Q: The target is a molybdopterin molybdotransferase sequence from Alphaproteobacteria: MAKVVLWGSLRPHTGGKAEVEIEARNVQELLARLGDSYPGLQSQIKRGVSVSIDGLIYREGWLQPLKPDSEVFLLPRMTGG

The starting design is an 82-residue minibinder: GRVFIIAEGNSHLGLLVDGNKILYRKESKSFSDVVSEAKRRFDVPIIVLDYDEGRPYPVDNPGKSLSKDDPAYLHAKSIFIN

Where do they meet?

A: The binder covers a site built largely from target strands, with nonpolar Trp7, Ile57, Phe73 and Leu75, charged Arg11, Arg59 and Glu71, and a tail carrying Met78. Every structure and outcome here is computed, and none is measured.

Q: Trial 1 makes the binder swaps Ile22Trp/Gly54Phe. What happens to complex formation?

A: It is predicted to be strongly disfavoured, so the start remains the working design. In binder strand 3, Ile22 shares a backbone hydrogen bond with target Gly55 and rests against target Ile57. Binder Gly54 only grazes target Met78. The variant cannot be placed reliably; either new ring might crowd the interface.

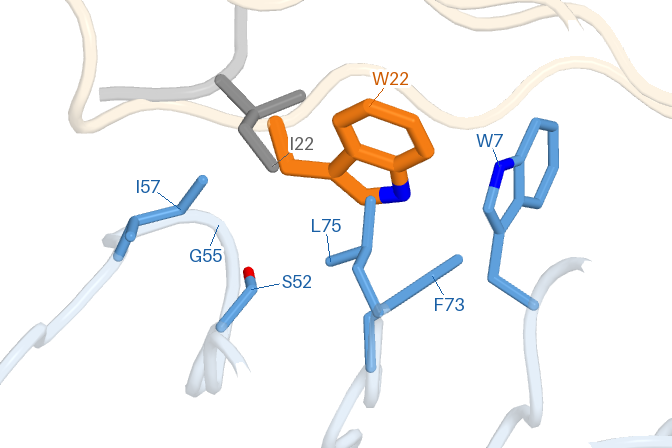
Ile22Trp near target Gly55, Ile57 and Phe73, with the old side chain gray, the new one orange and target residues blue. These views use one predicted model apiece and draw its polar contacts as dashes; the text counts only contacts that most of the models share.

Q: Judge trial 2, Glu8Tyr/Ile22His: does binding drop?

A: Yes, predicted binding drops sharply. Glu8, in binder strand 1, only brushes target Trp7, while histidine replaces the nonpolar contact with target Ile57 by a polar ring. That could be costly, but there is no dependable model, and neither swap is isolated.

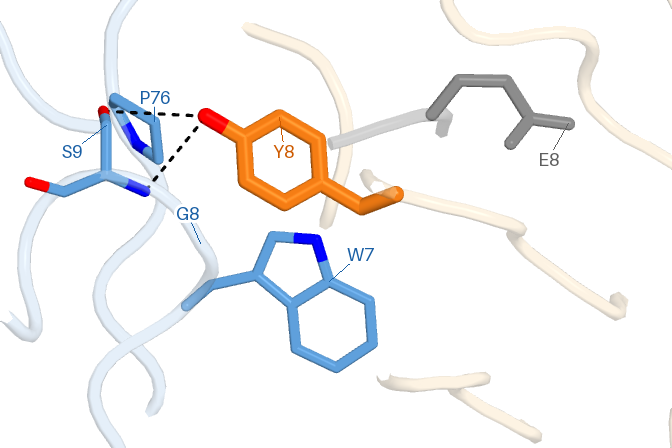
Glu8Tyr beside target Trp7, Gly8 and Ser9.

Q: Does Lys77Tyr/Phe80Tyr, trial 3, make the binder stick better?

A: No, it is expected to bind far worse, with no clear placement. In binder helix 2, the Lys77 backbone bonds to target Arg59, while Phe80 lies against target Leu75 and pairs backbones with target Met78. A hydroxyl may suit that greasy spot poorly, though either swap could be responsible.

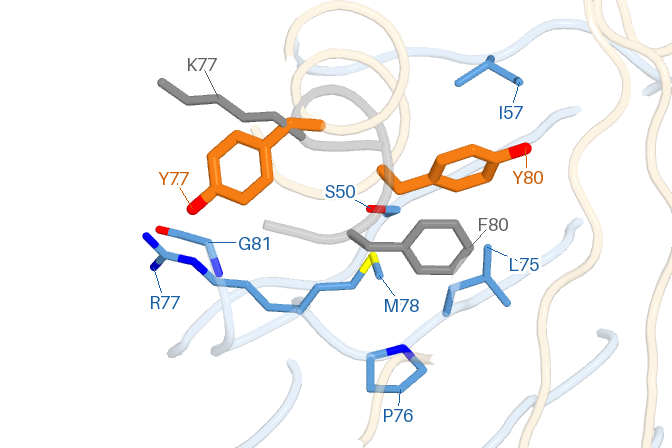
Lys77Tyr/Phe80Tyr with target Ser50, Ile57, Leu75 and Met78.

Q: How does trial 4, Ile79Leu, affect complex formation?

A: It is predicted to be strongly favoured, and this becomes the working design. Both versions of this helix 2 residue touch target Ile57 and bond through the backbone to target Ser50. Elsewhere, binder Asn20 gains packing and a hydrogen bond with target Ile57, and binder Tyr51 reaches target Arg77. Leucine branches farther from the backbone, which may suit the helix and seat the binder better.

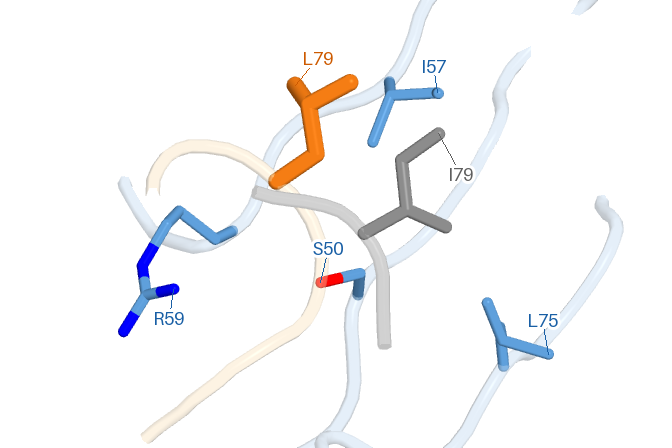
Ile79Leu among target Ser50, Ile57, Arg59 and Leu75.

Q: Does binding drop with Ile81Gln in trial 5?

A: Yes, modelled binding falls steeply. This binder loop position still touches target Met78 and keeps its backbone bond to target Arg59. However, binder Tyr51 loses target Arg77, and binder Lys77 loses its bond to Arg59. A polar amide is probably a poorer partner for methionine.

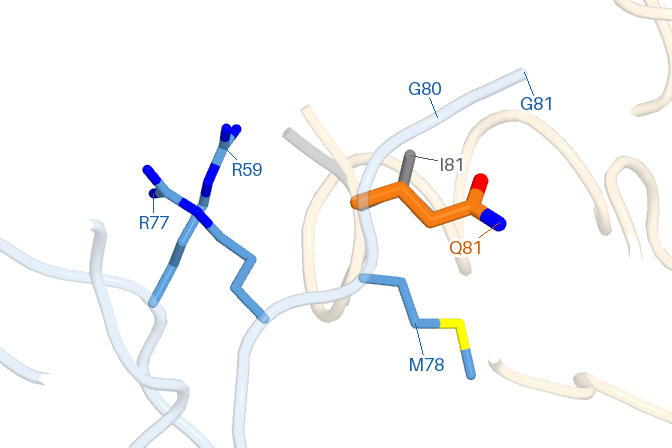
Ile81Gln near target Arg59, Arg77 and Met78.

Q: Does trial 6, Phe80Thr, improve binding?

A: No, predicted binding is far worse, and the binder's placement is uncertain. In the working design, Phe80 nestles against target Ser50, Ile57 and Leu75. Threonine is probably too small to fill that space.

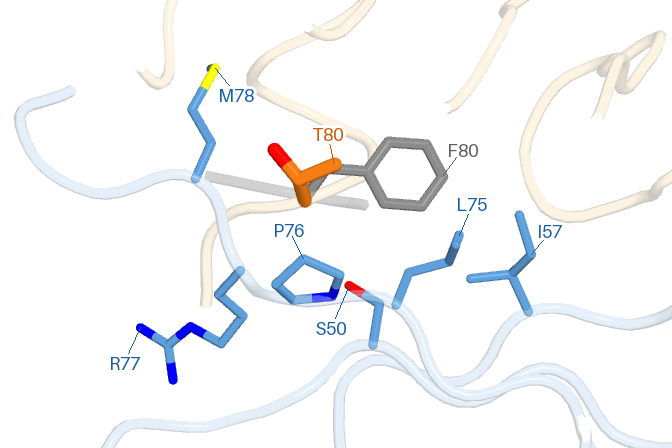
Phe80Thr facing target Ser50, Ile57 and Leu75.

Q: What is the outlook for the complex in trial 7, Ile22Ser/Pro56Gly?

A: Its formation is predicted to be strongly disfavoured, with no trustworthy structure. Serine offers target Ile57 less nonpolar surface. In binder strand 5, glycine removes a rigid ring that meets target Met78 and Gly81. Either loss could matter.

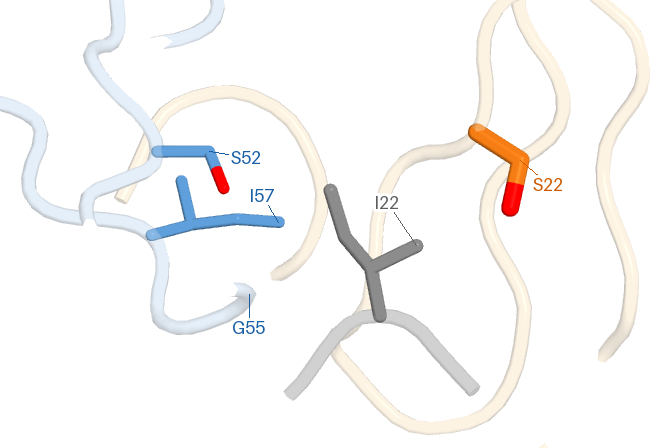
Ile22Ser, overlaid on the earlier design's pose, near target Ser52, Gly55 and Ile57.

Q: Judge Phe80Lys, trial 8: does binding fall?

A: Yes, computed binding falls a long way, and no reliable arrangement emerges. Lysine brings a charge where the ring lies against target Ile57 and Leu75, neither of which can compensate for burying it.

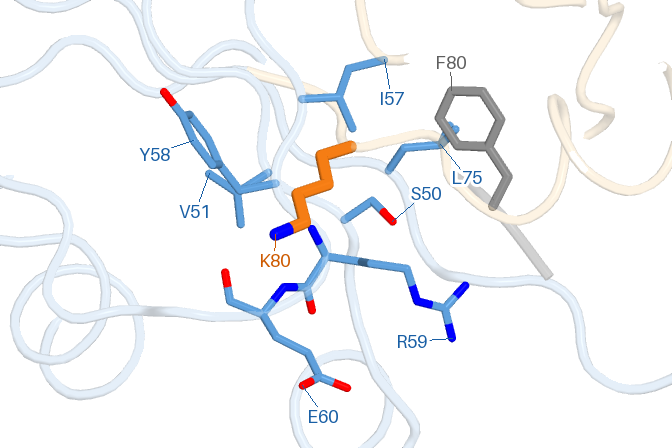
Phe80Lys, overlaid on the earlier design's pose, near target Ser50, Ile57 and Leu75.

Q: Does the binder stick better with Lys21Leu/Tyr51Trp in trial 9?

A: No, it is predicted to bind much worse. Binder Lys21 leans on target Leu56. The binder's loop residue Tyr51 touches target Trp7, Pro76, Arg77 and Met78 and hydrogen-bonds to the Pro76 backbone. Tryptophan may not fit there, but with paired swaps and no credible structure, the cause stays open.

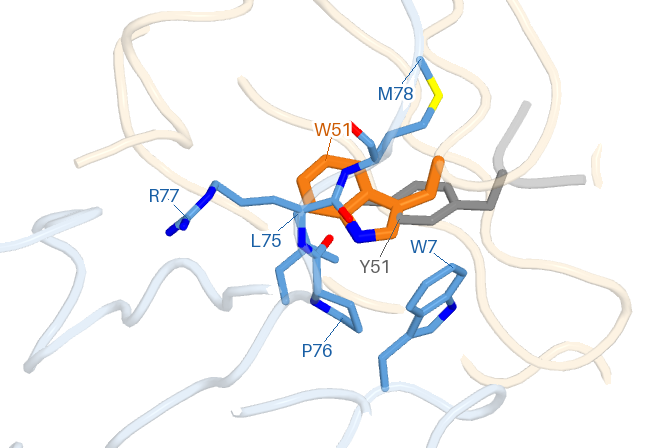
Tyr51Trp, overlaid on the earlier design's pose, near target Trp7, Pro76 and Met78.

Q: Predict complex formation for trial 10, Tyr51Leu/Asn82Asp.

A: It is expected to be strongly disfavoured. Leucine keeps target Trp7 and Met78 but loses Pro76 and Arg77, and binder Ser11 loses its bond to Trp7. At the binder's end, Asp82 trades hydrogen bonds to target Arg47 and Arg77 for salt bridges with Arg59 and Arg77. Those bridges do not rescue the pair.

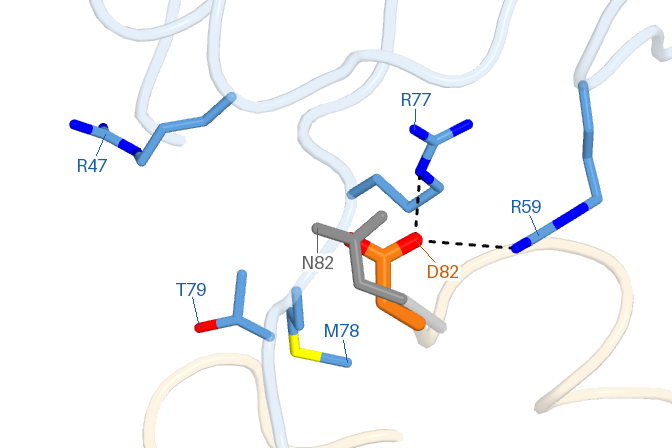
Asn82Asp among target Arg47, Arg59 and Arg77.

Q: Does binding drop in trial 11, Ile22Tyr/Pro56Phe?

A: Yes, the predicted drop is large. Bulky rings replace compact side chains that touch target Ile57 and Met78, respectively. Crowding is plausible, but the modelled complex is too uncertain to show it.

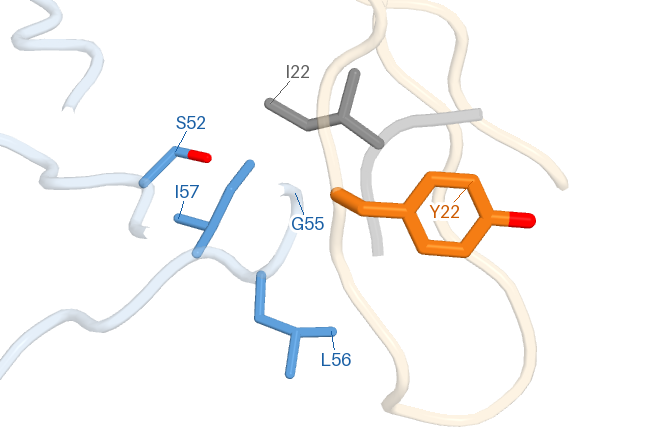
Ile22Tyr beside target Gly55, Leu56 and Ile57.

Q: Does Lys21Arg/Pro56Val, trial 12, make the binder stick better?

A: Yes, predicted binding improves, and both swaps join the working design. Arginine keeps the contact with target Leu56, while valine keeps target Met78 but loses Gly81. Binder Ile6 and Glu8 now meet target Trp7, and Glu8 bonds to the backbone of target Ser9. In exchange, binder Ala7 leaves Trp7, binder Ser11 loses its bond to it, and binder Asn20 stops packing against target Ile57. The gain may reflect this reseating, and neither swap earns the credit alone.

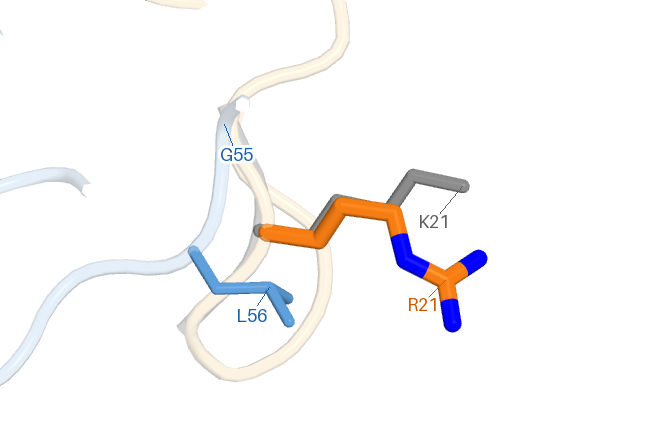
Lys21Arg beside target Gly55 and Leu56.

Q: What does trial 13, Tyr51Asp, do to complex formation?

A: It is predicted to be strongly disfavoured. Aspartate keeps target Met78 and bonds to the backbone of target Thr79, but gives up Pro76 and Arg77. Binder Ile6 and Glu8 also leave target Trp7. New contacts elsewhere apparently cannot replace the ring's broad surface.

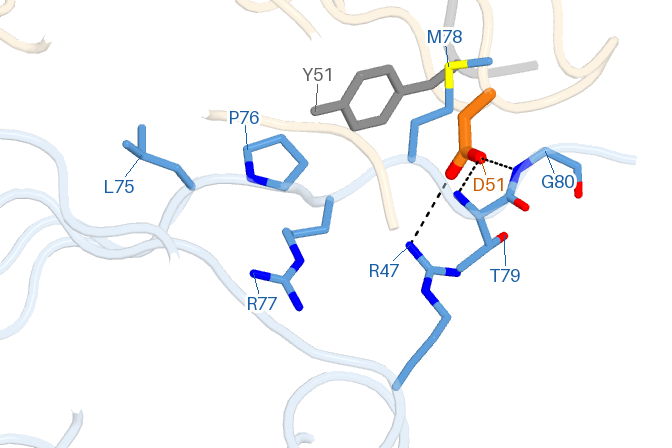
Tyr51Asp near target Pro76, Arg77, Met78 and Thr79.

Q: Judge Ile22Ser alone, trial 14: does binding drop?

A: Yes, modelled binding drops sharply. Serine retains both the backbone bond to target Gly55 and contact with Ile57, while binder Ile6 and Glu8 lose target Trp7. The position seems to need nonpolar bulk as well as backbone pairing.

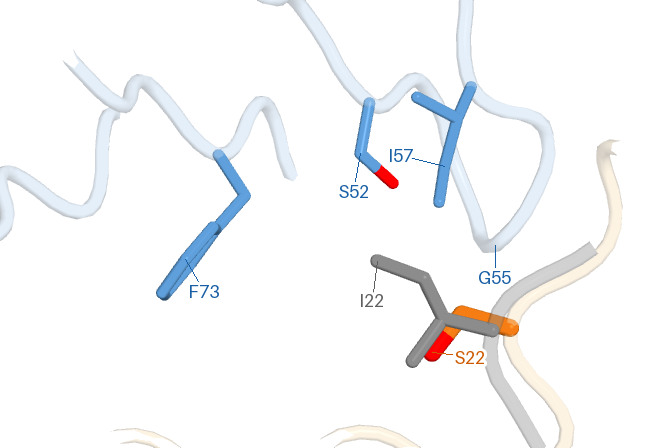
Ile22Ser with target Ser52, Gly55, Ile57 and Phe73.

Q: Does Asp43Asn help binding in trial 15?

A: No, predicted binding stays roughly level, and the working design is unchanged. Neither residue in this binder loop makes lasting contact with the target.

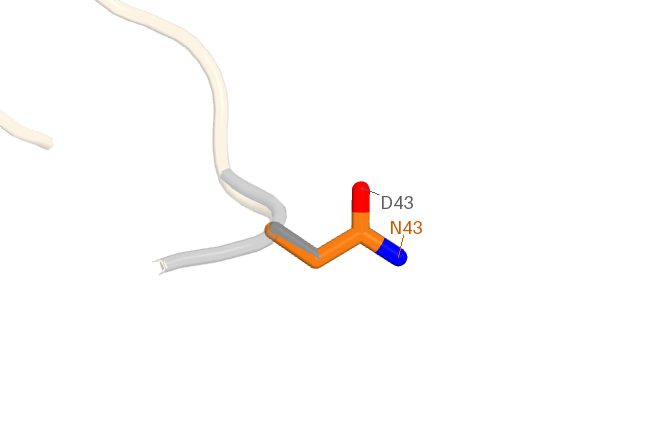
Asp43Asn, with no target residue close enough to draw.

Q: How does the complex fare with Tyr51Phe in trial 16?

A: Its formation is predicted to be disfavoured, though less severely than with aspartate. The ring keeps target Pro76, Arg77 and Met78 and adds Trp7, but the hydrogen bond to the Pro76 backbone disappears. Binder contacts around Trp7 also rearrange. Both ring and hydroxyl appear to contribute.

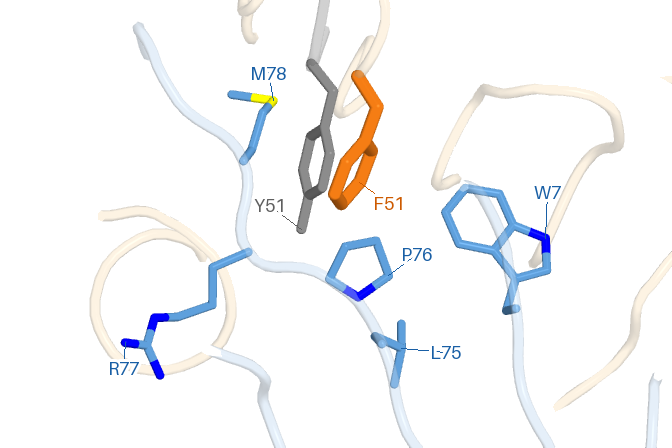
Tyr51Phe among target Trp7, Pro76, Arg77 and Met78.

Q: Does binding fall with His12Tyr, trial 17?

A: No, it is expected to hold steady, and the swap is not kept. Either side chain on binder strand 2 only skims target Trp7.

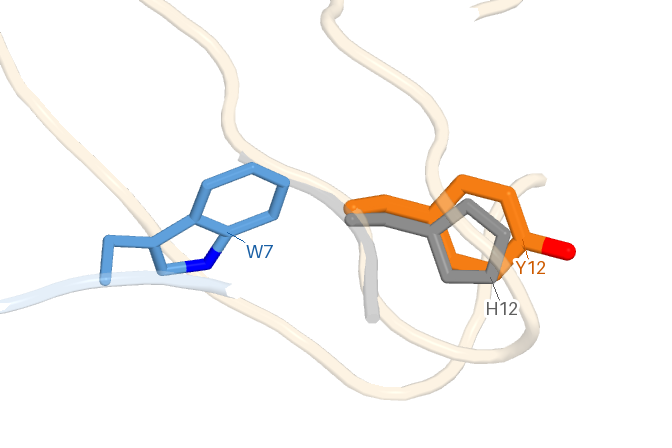
His12Tyr near target Trp7.

Q: Does trial 18, Glu8Phe/Asn20Leu, make the binder stick better?

A: No, computed binding is far worse. Phenylalanine loses the hydrogen bonds to target Ser9 and scarcely reaches Trp7. Leucine, in a binder loop, keeps backbone pairing with target Ile57 but loses asparagine's additional bond to that backbone. Either polar loss could contribute.

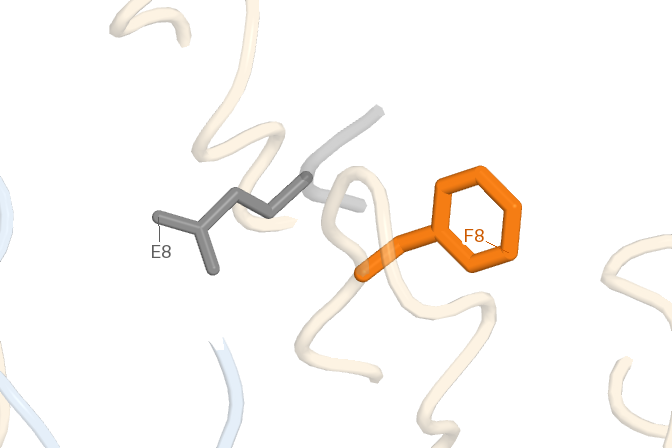
Glu8Phe, with the old binder overlaid on the new pose and no target residue close enough to draw.

Q: Predict complex formation for trial 19, Asp18Glu/Ser36Lys.

A: It is predicted to be about the same, and neither swap is kept. These positions, in binder strand 2 and helix 1, have no consistent target contact before or after.

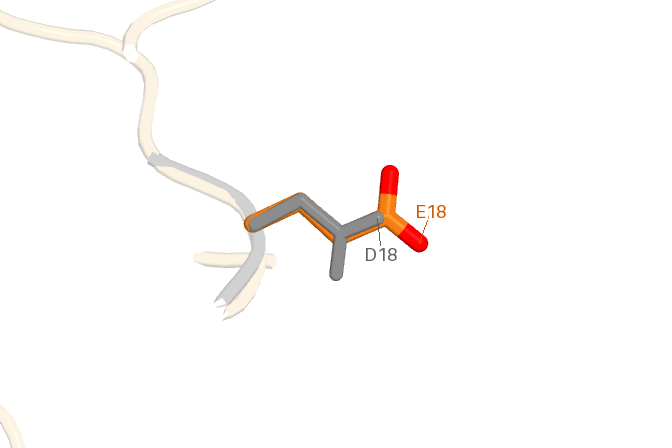
Asp18Glu, with no target residue near enough to show.

Q: Which design ranks best overall?

A: The one carrying Lys21Arg/Pro56Val/Ile79Leu, predicted to bind far better than the start, with a confidently modelled interface. Its sequence is: GRVFIIAEGNSHLGLLVDGNRILYRKESKSFSDVVSEAKRRFDVPIIVLDYDEGRVYPVDNPGKSLSKDDPAYLHAKSLFIN

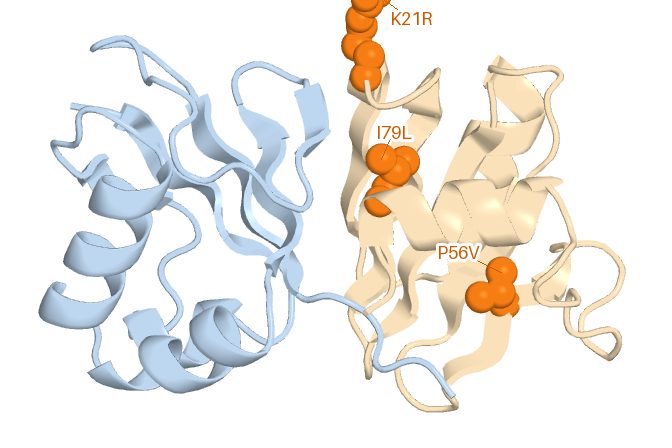
The whole final complex, with the target pale blue, the binder pale orange and the side chains changed by Lys21Arg/Pro56Val/Ile79Leu as orange spheres.

Q: What does this target want from a binder?

A: The predictions favour closely fitted nonpolar side chains around target Ile57 and Leu75: isoleucine at binder position 22, leucine at 79 and phenylalanine at 80, supported by backbone pairing with target Gly55, Ile57 and Met78. Along the target's tail, they favour binder Tyr51, with both ring and hydroxyl, and nonpolar Ile81. Binder Arg21 and Val56 are favoured as a pair.

The best model also has hydrogen bonds from binder Glu8 and Asn20, and salt bridges from binder Arg25 and Glu27 to target Glu71 and Arg11, though no trial isolates these.

The predictions argue against serine at binder position 22, threonine or lysine at 80, glutamine at 81, and replacing Tyr51. Aromatic rings at 22 also fare poorly, but that evidence comes only from paired swaps.